Client: What does it take to bind a site that mixes charged groups with small nonpolar and aromatic side chains? My target is a beta-ketoacyl synthase N-terminal domain-containing protein from Pseudomonadota.

Target sequence: MAGNLAATLASLPLKPGYYVATDTACSAASHATTVLLRREGIGGARDYCHFERIEQTGPQSYRVTQSCAELQGGLPAQTSVVTWTIPGATRFQTRSADGWEHRARHCEQSQMPADWQANDIGDVTG

Starting binder, 80 residues: DIFRVVERLLRREGRPPLDDIERAFERIIEAGLAAGLDEDEIQDLIIEFLREAMPEYASIFSSPEFRREALRFVEEFRRR

Co-folded model of the target and the binder:
Amino acid sequence: MAGNLAATLASLPLKPGYYVATDTACSAASHATTVLLRREGIGGARDYCHFERIEQTGPQSYRVTQSCAELQGGLPAQTSVVTWTIPGATRFQTRSADGWEHRARHCEQSQMPADWQANDIGDVTG
Amino acid sequence: DIFRVVERLLRREGRPPLDDIERAFERIIEAGLAAGLDEDEIQDLIIEFLREAMPEYASIFSSPEFRREALRFVEEFRRR
């Protein structure tokens, strides 16, 4: 019973900031290939997913209950369980309940295209 | 590949082939670009078109993963 408390985490063991699809160079990032990871959730240009519950299921594996909402007028927030694999503090892979797979790694803001470097993400990285 | 997901859903429902939907996406992108919309705005129009056409699958079309793939299609189309 108490051992299952060790399986529940407050946040994922990832450096907050920009993550870009592994098949894309940081300098070639676009809205389609980039997400911004915060301690409480992960989002793109038009949506945000809040981490409702984070359970560690293995040395590098996590089961994350995510509540995702569109920022403009979409369906109500929808909850799903996503499997995360985190081999180190700057890379992750996800597999959604629908079978979508996404692999990404951290990009320093200075490595992003020029337009992205002007964004103020100090509240995320600070 | 968003078209393969939509095609599988149409086949599951016994509906006609995807090519009308793909042409509709291209028309939406062309009209949006002509109207000065950015790629994110055009992606929203594609998603709304799908929700109207196949409302029983609206949650799939609203998923972040599907939306990113739709946006990738818009980005690739614009490069043509």

Consultant: Covering nonpolar surface can pay, but polar groups stripped of water need new partners. Every structure here is a prediction, and every effect on binding is computed from those models, not measured.

Client: The first round is E65R+E75M. What do these binder glutamates touch?

Consultant: That is unknown, as the starting binder has no reliable pose. The pair is predicted to be damaging. The pose stays uncertain, so contacts offer no explanation.

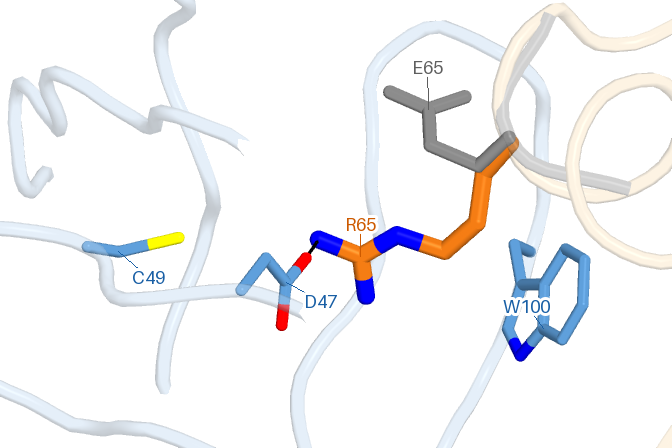
E65R near target Asp47, Cys49 and Trp100, with the old binder laid onto the new pose (old side chain gray, new orange, target residues blue). Here and below, any dashes link polar atoms that lie close in one sampled model; a bond that most other predictions lack is treated as absent in the text.

Client: What about P64E, in the binder's fifth helix?

Consultant: Pro64 has no dependable contacts either. The calculation disfavors the mutation, and the binder still finds no settled placement.

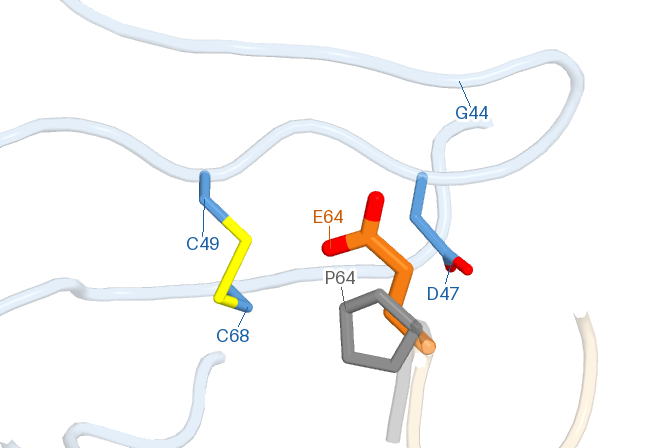
P64E near target Asp47, Cys49 and Cys68.

Client: And D40F, in the third helix?

Consultant: Asp40 likewise has no known partners. This mutation is predicted to be highly advantageous. A confident pose appears, with Phe40 against target His31, Ala45 and Arg46 and its backbone hydrogen-bonded to Arg46. A ring probably suits these surfaces better than a water-loving carboxylate. This becomes the best design so far.

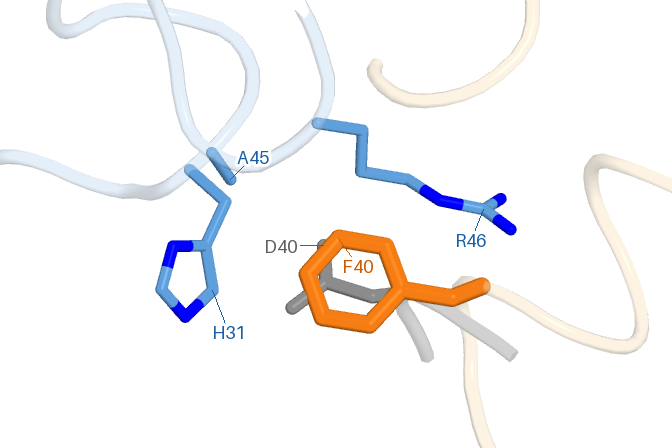
D40F with target His31, Ala45 and Arg46.

Client: Does F40Y keep that arrangement with target His31, Ala45 and Arg46?

Consultant: Tyrosine is strongly disfavored by the calculation, and the pose becomes unreliable. Its added hydroxyl may lack room or a hydrogen-bonding partner. Phe40 stays.

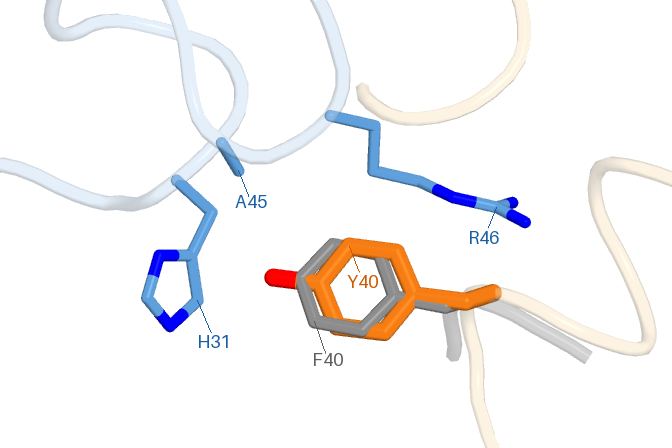
F40Y with target His31, Ala45 and Arg46.

Client: How does R72I fare, in the fifth helix?

Consultant: Binder Arg72 forms a salt bridge with target Asp23, hydrogen-bonds to Thr24 and rests on Ala32 and Thr33. Replacing it is predicted to be severely damaging. No clear pose survives, plausibly because isoleucine supplies neither polar interaction.

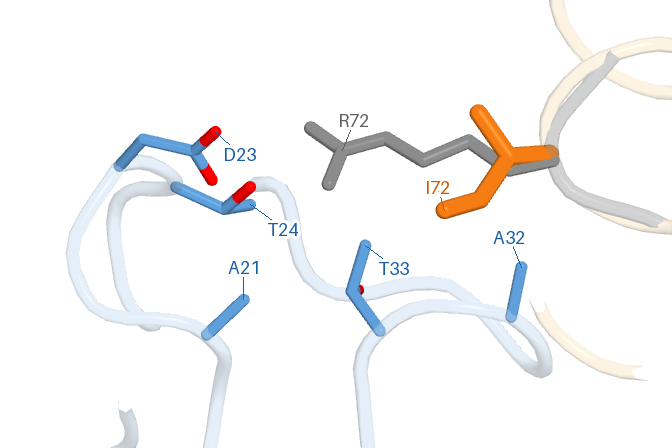
R72I with target Asp23, Thr24, Ala32 and Thr33.

Client: What about R68N, one turn away?

Consultant: Binder Arg68 pairs with target Asp47. The swap is predicted to be tolerated, with no real gain, so it is not kept. Asn68 touches target Ala32 and hydrogen-bonds to its backbone, perhaps offsetting the lost salt bridge.

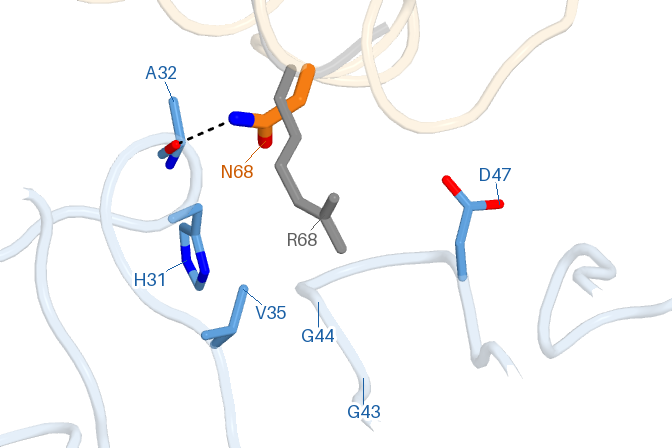
R68N with target Ala32, Val35 and Asp47.

Client: R72K keeps the positive charge facing target Asp23. What happens?

Consultant: The calculation disfavors it. Lys72 retains the salt bridge and touches target Ala32, but loses Thr24 and Thr33. Arginine's broad, flat guanidinium group apparently serves more partners than a single amine can.

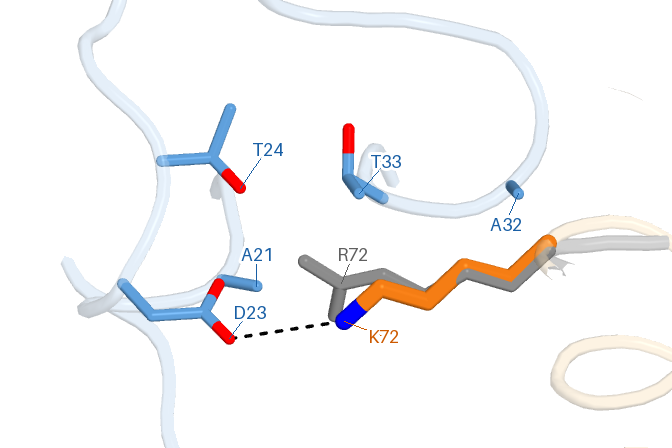
R72K with target Asp23, Thr24, Ala32 and Thr33.

Client: And E39Q?

Consultant: Binder Glu39 only grazes target His31. Glutamine is predicted to be neutral and is not adopted. It makes the same faint contact, suggesting that the charge matters little.

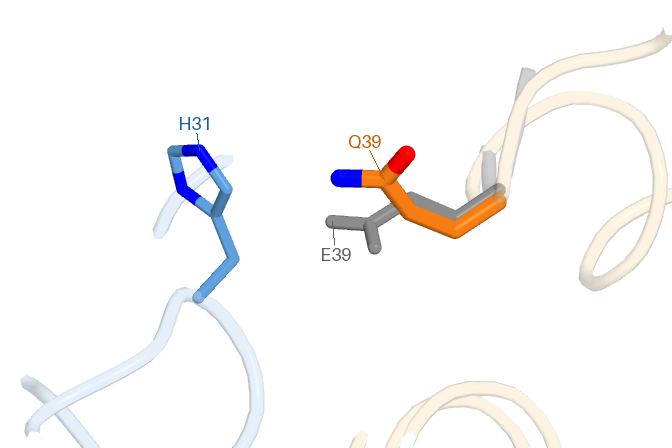
E39Q with target His31.

Client: What does L71M+E75R do?

Consultant: Binder Leu71 lies against target His31 and Ala32. Binder Glu75 touches Ala32 and hydrogen-bonds to Ser30 and the backbone of His31 and Ala32. The pair is heavily disfavored by the calculation, and confidence in the pose disappears. Arginine cannot replace a carboxylate as a hydrogen-bond acceptor, a likely problem, though methionine may share the blame.

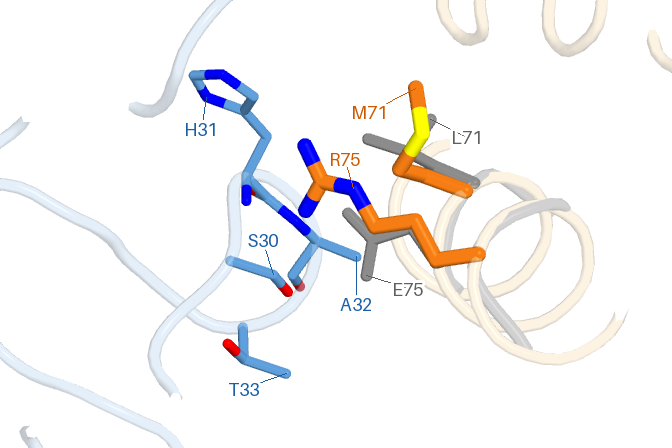
L71M+E75R with target Ser30, His31 and Ala32, the variant laid onto the earlier design's pose.

Client: How about F40W+D44N?

Consultant: Binder Phe40 covers target His31, Ala45 and Arg46, while binder Asp44 forms a salt bridge with that arginine. Together the mutations are predicted to be damaging. Trp40 still meets His31 and Arg46 but loses Ala45 and the backbone hydrogen bond. Asn44 has no lasting contact, and binder Gln43 also lets go of Arg46. Ring size, lost charge or both could be responsible.

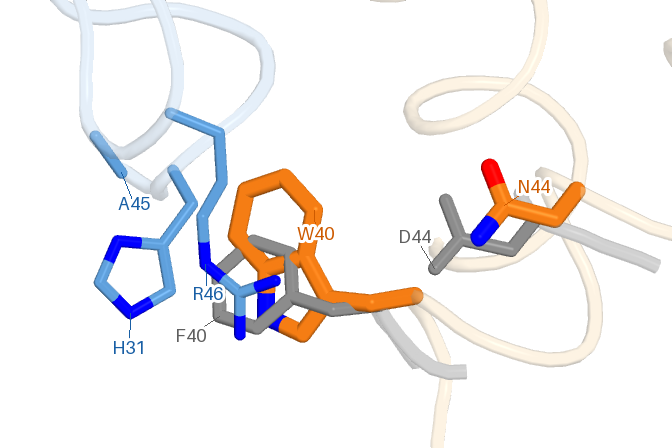
F40W+D44N with target His31, Ala45 and Arg46.

Client: What if R72E reverses the charge that pairs with target Asp23?

Consultant: The calculation disfavors that sharply. Glu72 merely brushes target Ala32, and the binder also loses Arg68's salt bridge and Glu75's bond to target His31. Repulsion from Asp23 probably unsettles the helix's placement. Arg72 remains.

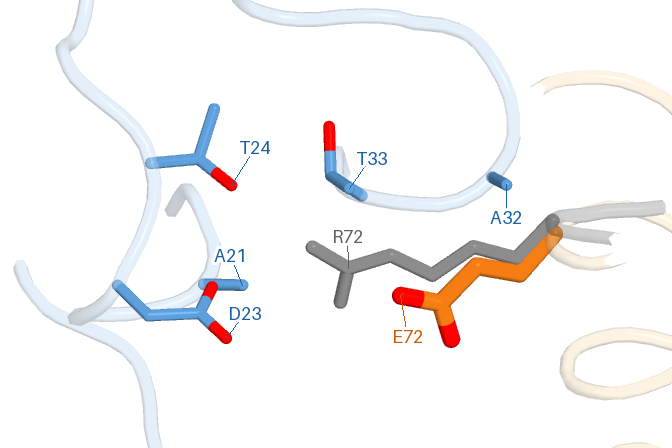
R72E with target Asp23, Thr24 and Ala32.

Client: And E39Y, where the glutamate skims target His31?

Consultant: It is predicted to be damaging. Tyr39 finds no consistent partner, and losing so faint a contact does not explain the decline.

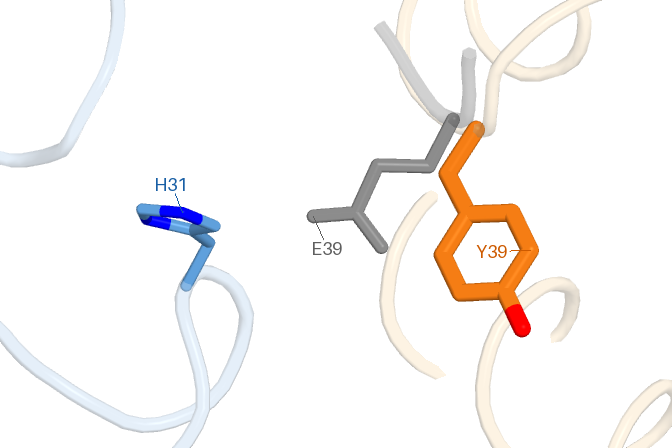
E39Y with target His31.

Client: What about I2M, in the first helix?

Consultant: Binder Ile2 scarcely reaches target Trp100. Methionine is predicted to be tolerated, without benefit, and is not kept. Its contact is just as marginal, so the position may be too peripheral.

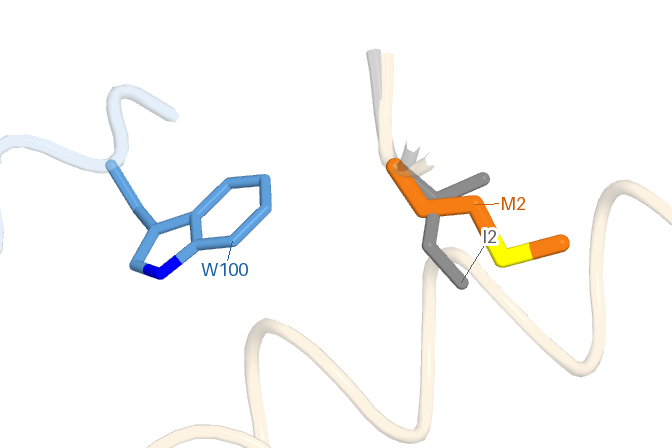
I2M with target Trp100.

Client: And V5M, a turn further along?

Consultant: Binder Val5 already sits against target Trp100. This mutation is favored by the calculation. Met5 keeps that contact and binder Arg8 joins it, while binder Phe66 and Glu69 lose theirs. The longer, flexible side chain may fit the indole ring better. Met5 joins Phe40 in the best design so far.

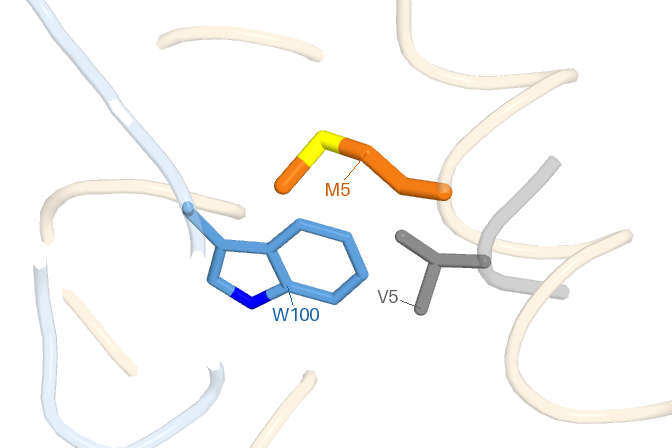
V5M with target Trp100.

Client: How does S59K do, in the fourth helix?

Consultant: Binder Ser59 lightly touches target Gln78. The calculation is indifferent to the change, so serine stays. Lys59 has no stable contact and presumably faces solvent.

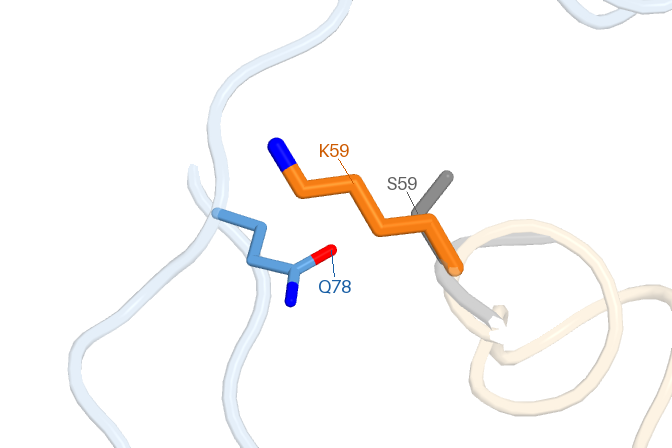
S59K with target Gln78.

Client: And R67Q?

Consultant: Binder Arg67 forms a salt bridge with target Glu70 but sits near the like-charged target Arg46. Glutamine is predicted to be tolerated, though no better, and is not carried forward. Gln67 engages neither, so lost attraction and relieved repulsion may cancel.

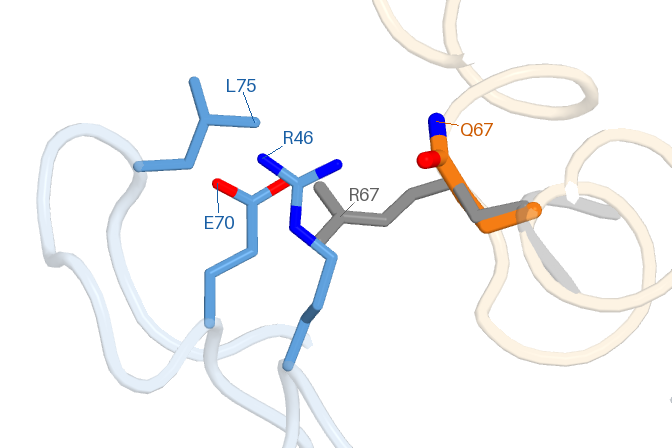
R67Q with target Arg46 and Glu70.

Client: What about L37K+S62R?

Consultant: Binder Leu37, in a loop, has no regular target contact, and Ser62, in the fourth helix, just reaches target Leu75 and Gln78. The combination is predicted to be advantageous and is kept. Arg62 lies along both residues and hydrogen-bonds to Gln78 and the backbone of target Pro76. Binder Arg8 gains a bond to target Asp98's backbone, and Ser59's backbone gains one to Gln78. Lys37 still has no partner, so arginine's reach is the likelier cause, but neither mutation appears alone.

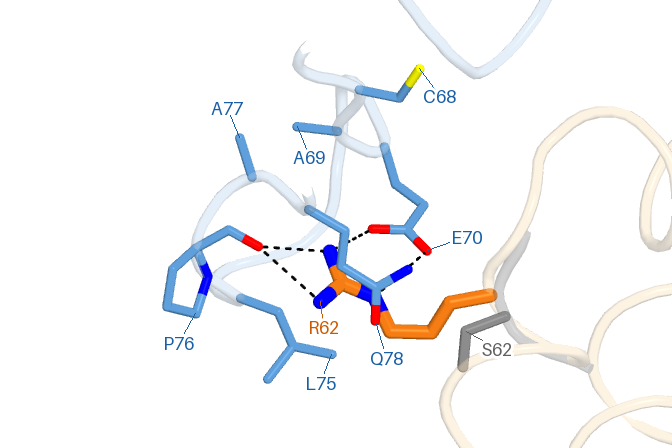
S62R with target Leu75, Pro76 and Gln78.

Client: Which design is best overall?

Consultant: The one carrying V5M+L37K+D40F+S62R, which has a confident modelled interface and is predicted to bind far better than the start.

Final binder: DIFRMVERLLRREGRPPLDDIERAFERIIEAGLAAGKDEFEIQDLIIEFLREAMPEYASIFRSPEFRREALRFVEEFRRR

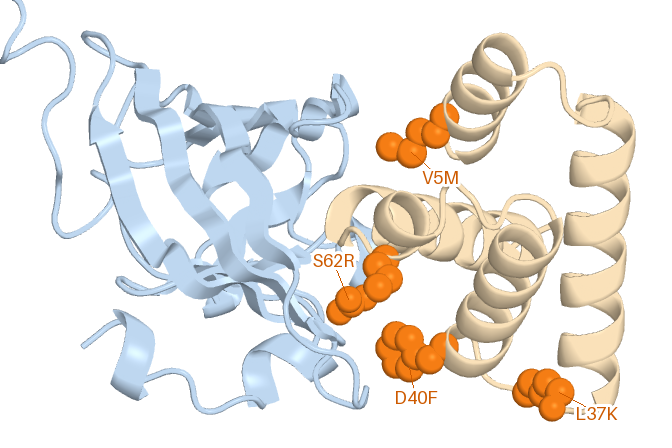
The final complex, with the target pale blue, the binder pale orange and side chains that differ from the start as orange spheres.

Client: So what does this target want from a binder?

Consultant: The predictions favor phenylalanine at binder position 40, against target His31, Ala45 and Arg46, and arginine at 72, spanning target Asp23 and Thr24. They also favor methionine at 5 on target Trp100, and probably arginine at 62 along target Leu75, Pro76 and Gln78.

Binder Asp44 supplies a counter-charge for target Arg46, while Leu71 and Glu75 provide nonpolar packing and hydrogen bonds around target Ser30 to Ala32. They look worth keeping, although the evidence comes only from paired mutations.

Binder positions 2, 59, 67 and 68 each accept a substitution, so a modelled salt bridge is not necessarily essential. The predictions argue against aspartate or tyrosine at 40, tyrosine at 39, and isoleucine, glutamate or even lysine at 72.